A helical minibinder against bacterial phosphate butyryltransferase

We start with an 83-residue minibinder that rests its first and third helices against a mostly helical patch of bacterial phosphate butyryltransferase.

Here is the starting design: SLPKLLRKFQRRYPKKASGEIEELAELYLSDREKLQKGLDELAKEGTKEFKKETGIDYSEETKKKIQRVFRNQLEVYVEIEAQ

And here is the target, which may be one domain of the enzyme: MNQALEIKNLLVLARRDPIEAMRVAAGLTIHDHQVQILFLCEADLGTEEAKEYLELLEFSEIVPKTILPSMGNQIECLDGLDASRLMEEADQTISL

Co-folded model of the target and the binder:
């Protein structure tokens, strides 16, 4: 098996440190993995610091998602079925 | 688009810099200040390579954003390699 041809689906869960979760998610794309980030906790994405990391996600072609309806005016909010599907499709999950 | 061009370049760049990345990972536990400087320099070199391959004369502001993207990716990768 040629290891260089294997692209993994990676899921980063923003559970405790949303800024760190965004930083790590954007960085994991270095090997062309498909990386998703799902927010499980409240995060103020309107701060200047958060906006810088949202820009990194955009450059990495990562569309952030949340399970929290309160964040739905800033990023896509998934219902339980879609969130479950995202988790099932992940080859590896990293909780931060 | 810039994100698409960055993704295409990034598929190749880590392999070109793999030896430097391994050296930086050795510094993770021993000299974090030297690690940070090395990450800065490697990201600058990656940005120069990217500009050379695309042939586009990006503004200084855009080049700083590109460099920040590379630096973040390199830092996360170095952290993984050090573990």
């Amino acid at each position: 098996m040629n290891q260089a041809l294997e692209i993994k689906n990676l899921l980063v869960l923003a559970r405790r440190d949303p800024i760190e979760a965004m930083r790590v998610a954007a960085g994991l794309t270095i090997h062309d993995h498909q990386v998703q980030i799902l927010f499980l906790c409240e995060a103020d994405l309107g701060t200047e610091e958060a906006k810088e990391y949202l820009e990194l996600l955009e450059f990495s072609e990562i569309v952030p998602k949340t399970i929290l309806p309160s964040m739905g005016n800033q990023i896509e909010c998934l219902d339980g079925l879609d969130a479950s599907r995202l988790m099932e499709e992940a080859d590896q999950t990293i909780s931060l | 688009s810039l994100p698409k061009l960055l993704r295409k370049f990034q598929r190749r760049y880590p392999k070109k810099a793999s030896g430097e990345i391994e050296e930086l990972a050795e510094l993770y536990l021993s000299d974090r200040e030297k690690l940070q400087k090395g990450l800065d320099e490697l990201a600058k070199e990656g940005t120069k390579e990217f500009k050379k391959e695309t042939g586009i004369d990006y503004s200084e502001e855009t080049k700083k954003k590109i460099q920040r993207v590379f630096r973040n990716q390199l830092e996360v990768y170095v952290e993984i390699e050090a573990q």

The structures and binding effects we discuss are all computed estimates, and confirming them would take experiments.

From helix 1, the binder's L2, P3 and L6 gather around target F59, while R7 and R11 form salt bridges with target D32. From helix 3, V69 lies against target L56 and F59, and Q73, V76 and Y77 follow the target helix running from R23 to H31. Charge pairs flank them: binder K65 and R68 meet target E55 and E52, and binder E75 and E79 both meet target R23.

In trial 1, R11E ranks about the same as the start, which remains the running best. The salt bridge to target D32 gives way to two negative charges close together. We might expect a penalty, so this pairing with a target loop probably contributes little.

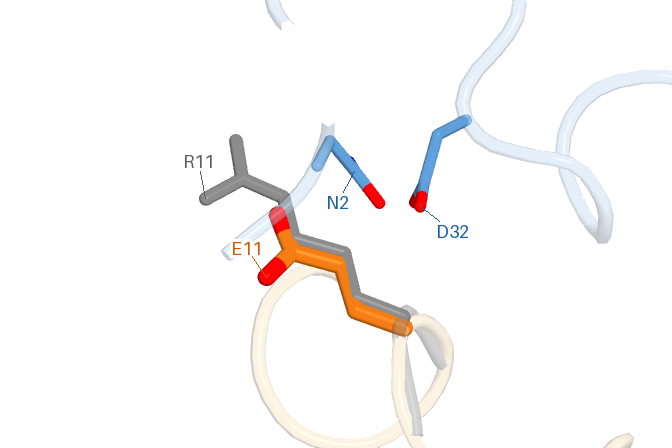
R11E is shown with the old side chain in gray, the new one in orange, and target N2 and D32 in blue. Dashes in these pictures mark polar contacts in a single prediction; the discussion ignores those that don't recur across predictions.

Trial 2 is V69K, and predicted affinity decreases. Valine touches target L56 and F59; lysine keeps F59 but trades L56 for S60, and several helix 1 contacts disappear. A long, charged side chain seems a poor match for this hydrophobic spot.

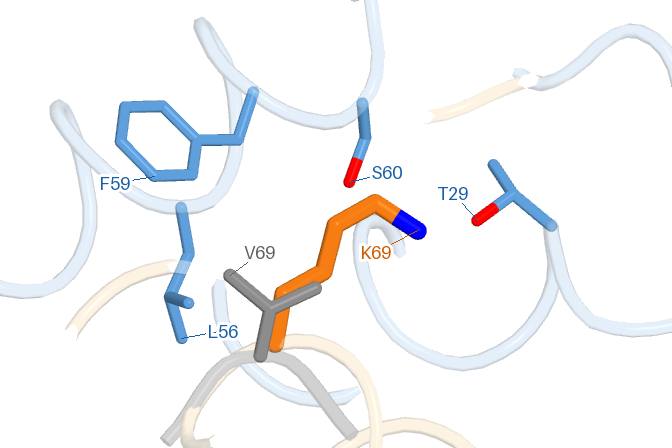
V69K appears with target T29, L56, F59 and S60.

With N72F, trial 3 ranks far worse. Asparagine hydrogen-bonds to the backbone of target R23 and leans on L56, whereas the variant cannot be placed reliably. Phenylalanine cannot make that bond, and its ring may be too large for the space.

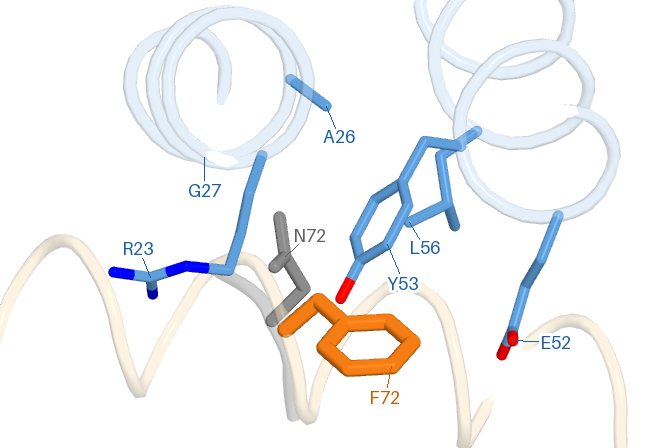
N72F is drawn among target residues including R23, G27 and L56.

Trial 4 makes the substitution E79M, and the predicted effect is strongly negative. Methionine has no charge to sustain the salt bridge with target R23, and no convincing complex emerges. This charge pair appears to matter much more than the one at binder position 11.

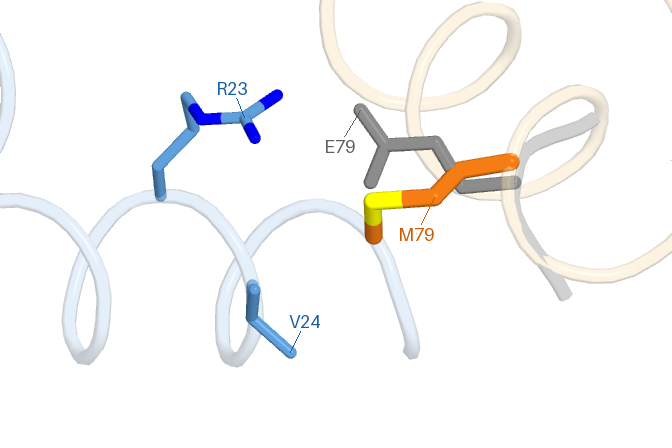
E79M is shown with target R23 and V24.

Y77S, in trial 5, ranks better and becomes the running best. Tyrosine rests against target I30 and H31, which serine only grazes. Less contact does not itself explain a gain, though the bulky ring may hinder the seating of helix 3.

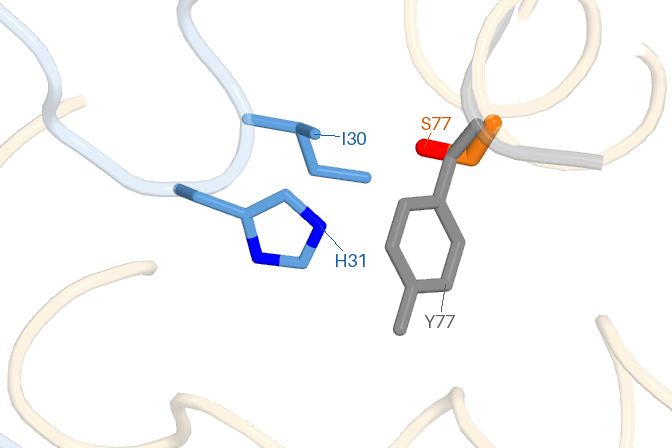
Y77S appears beside target I30 and H31.

Trial 6 adds Q10R, and predicted affinity increases, so we carry it forward with S77. Glutamine hardly reaches target T29 and I30 from helix 1. Arginine lies along both and hydrogen-bonds to the T29 backbone, a likely benefit of its length and its hydrogen-bond donors. Meanwhile binder R7 gives up its salt bridge with target D32 and touches E61.

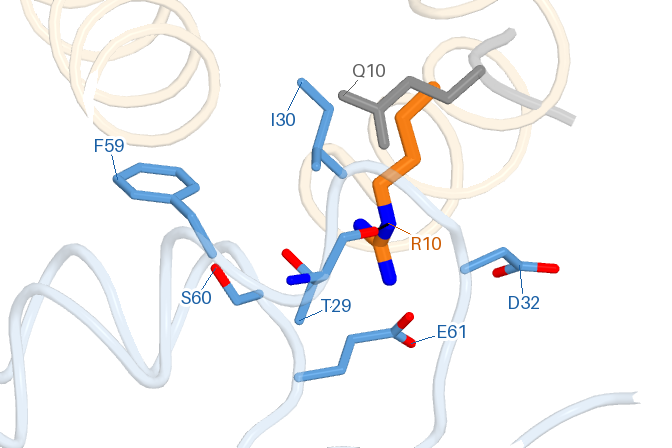
Q10R is shown with target residues including T29, I30 and D32.

In trial 7, the reversal S77Y ranks far worse, and we keep serine. By now serine touches target I30. Tyrosine adds H31, but binder R7 loses its contact with target E61. The smaller residue is therefore preferred with either glutamine or arginine at binder position 10.

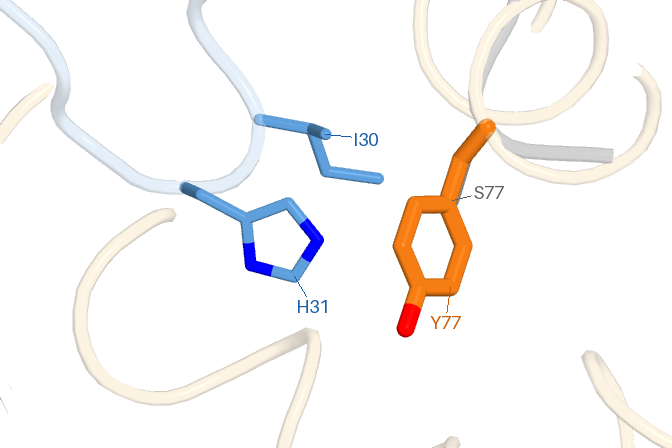
S77Y is drawn with target I30 and H31.

For R10S in trial 8, the predicted effect is negative. Serine loses the hydrogen bond and packing with target T29 and only brushes I30, presumably because it is too short. Binder R7 gains a hydrogen bond to the backbone of target H33, apparently without making up the difference.

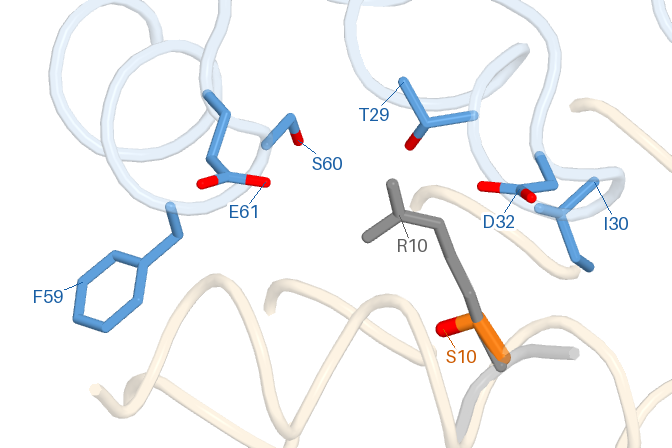
R10S appears with target residues including T29, I30 and D32.

Trial 9 is V76A, and predicted affinity decreases sharply. Valine fits against target R23 and G27, while the alanine variant has no dependable binding arrangement. Glycine leaves a hollow on a helix surface, and valine's branched side chain plausibly fills it where alanine falls short.

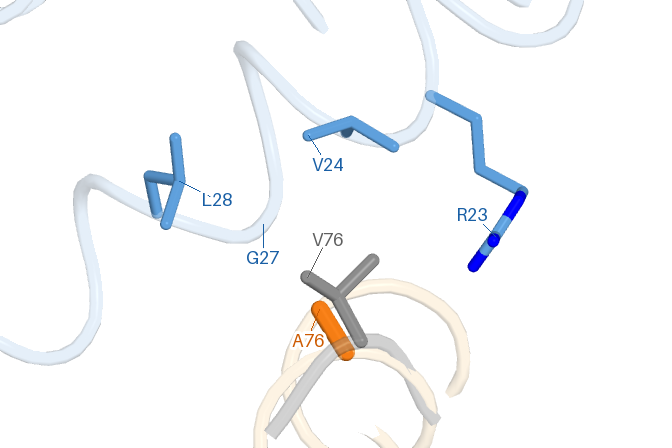
V76A is shown with target R23, V24, G27 and L28.

E79W ranks far worse in trial 10. In the running best, glutamate pairs with target R23, although it also sits near the negative charge of target E20. Tryptophan removes that possible repulsion along with the salt bridge and finds no lasting contact of its own. Binder V76 also comes away from target R23.

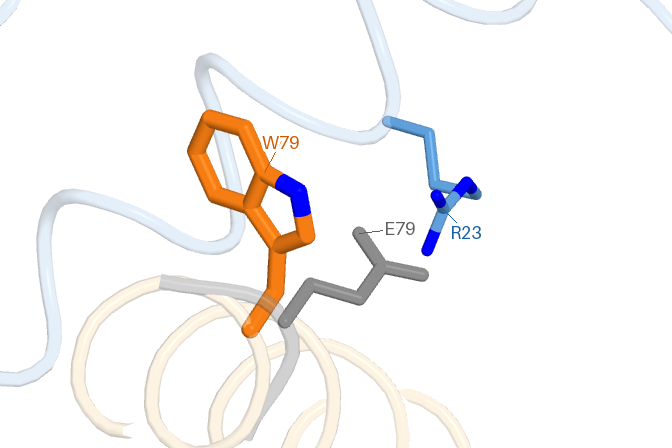
E79W is drawn with target R23.

Trial 11 tests K65E, with a strongly negative predicted effect. Lysine lies against target F59 and forms a salt bridge with E55. Glutamate would bring a negative charge to an already acidic stretch of the target, which may be why the variant's placement becomes uncertain.

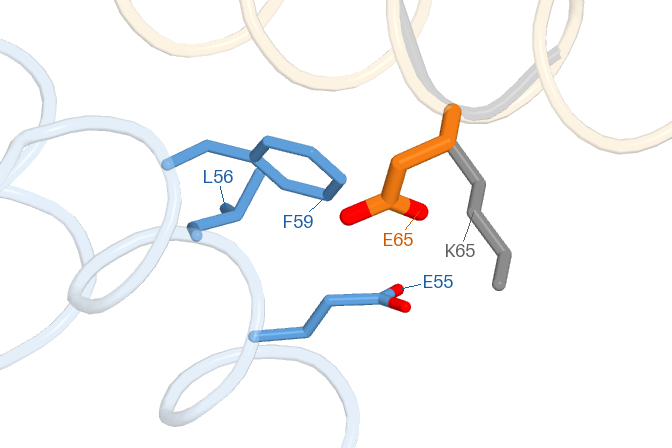
K65E is laid onto the earlier design's pose, with target E55, L56 and F59.

With E79F in trial 12, predicted affinity decreases steeply. Phenylalanine cannot form the salt bridge to target R23, and the complex is no longer modelled with confidence. Aromatic rings can stack against arginine, but neither ring tried here seems able to replace the charge.

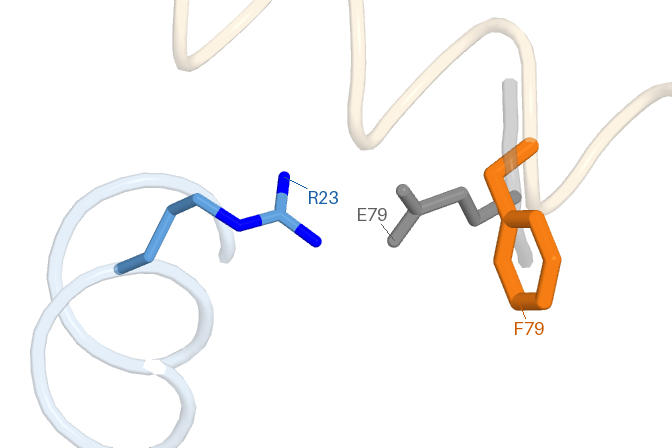
E79F appears with target R23.

Trial 13, R10I, ranks far worse. Isoleucine keeps contact with target I30 but loses T29 and its backbone hydrogen bond. Binder P3, V76 and S77 also lose contacts, although R68 regains its salt bridge with target E52. Taken with glutamine and serine, this suggests that position 10 needs both reach and a hydrogen-bond donor.

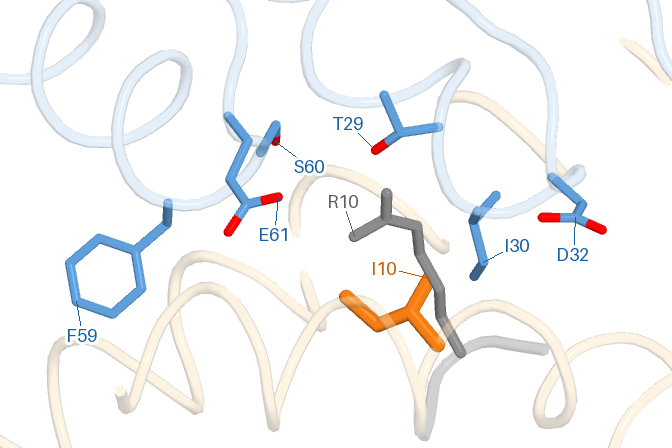
R10I is shown with target residues including T29, I30 and D32.

The predicted effect of E79K, in trial 14, is strongly negative. Lysine might suit target E20, but it puts a positive charge where glutamate pairs with target R23, and no reliable arrangement results. Methionine, tryptophan, phenylalanine and lysine all point to the same inference: the acid matters here.

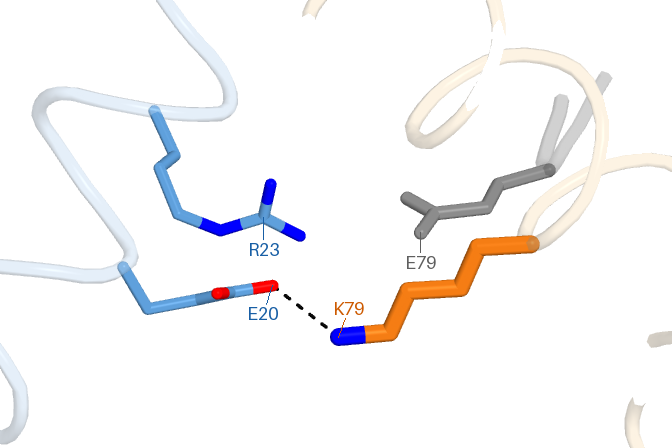
E79K is drawn with target E20 and R23.

In trial 15 we have L2E, and predicted affinity decreases greatly. Leucine, at the beginning of helix 1, sits against target F59, while glutamate makes no persistent contact with the target. The likely cost is the loss of hydrophobic cover for that ring.

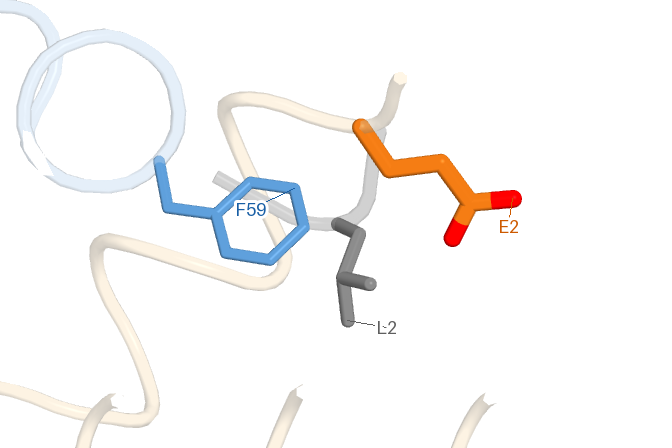
L2E appears with target F59.

Trial 16 brings Q73W, which ranks better and joins R10 and S77 in the running best. Glutamine hydrogen-bonds to target T29 and touches I30. Tryptophan does both and also covers G27, while binder Y13 comes into contact with target I30. The indole probably helps by offering a broad surface while retaining a hydrogen-bond donor.

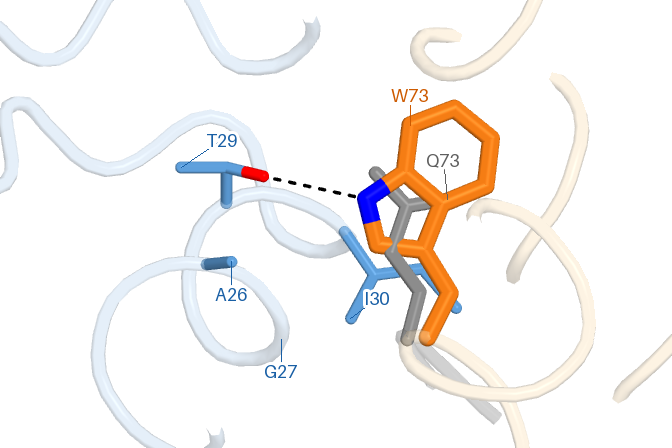
Q73W is shown with target A26, G27, T29 and I30.

With W73N in trial 17, the predicted effect is strongly negative, so tryptophan stays. Asparagine keeps the contacts with target T29 and I30 and adds hydrogen bonds to the backbone of A26 and G27. Yet the packing over G27 goes, binder R10 loses its hold on target T29, and binder R7 no longer rests against target E61. Extra hydrogen bonds apparently do not repay those losses.

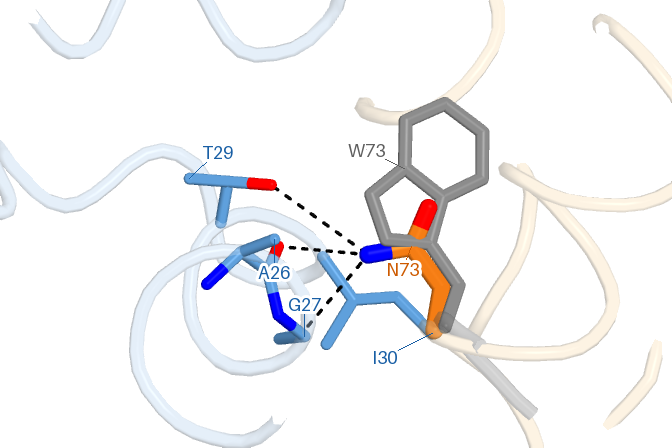
W73N is drawn with target A26, G27, T29 and I30.

The best design overall is Q10R+Q73W+Y77S, from trial 16. It ranks far better than the start, and its interface is predicted with confidence.

Here is its sequence: SLPKLLRKFRRRYPKKASGEIEELAELYLSDREKLQKGLDELAKEGTKEFKKETGIDYSEETKKKIQRVFRNWLEVSVEIEAQ

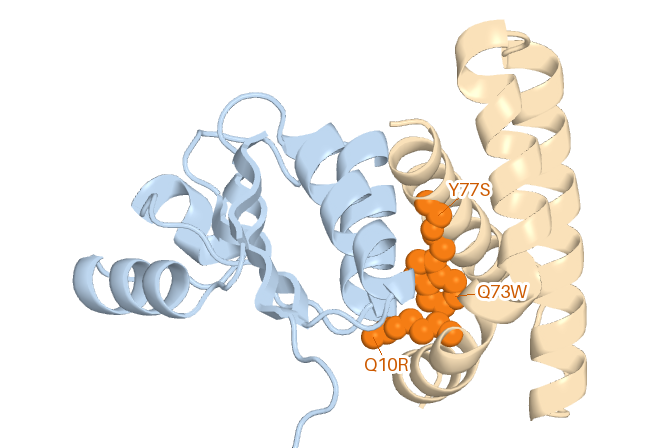
The whole final complex shows the target in pale blue and the binder in pale orange, with Q10R+Q73W+Y77S as orange spheres.

So what does this target want from a binder? Around target L56 and F59, the predictions favor hydrophobic side chains, such as binder L2 and V69. Along the target helix from R23 to I30, they favor a small hydrogen-bonding residue like binder N72, a broad ring with a donor like W73, and a branched hydrophobic residue like V76, with R10 reaching the target backbone from helix 1. They also favor complementary charges, with binder K65 facing target E55 and binder E79 facing target R23, whereas position 11 tolerates a charge reversal.

On the binder, the predictions argue against glutamate at 2 or 65, lysine at 69, bulky rings at 72 or 77, shorter side chains at 10, 73 or 76, and removing the acid at 79.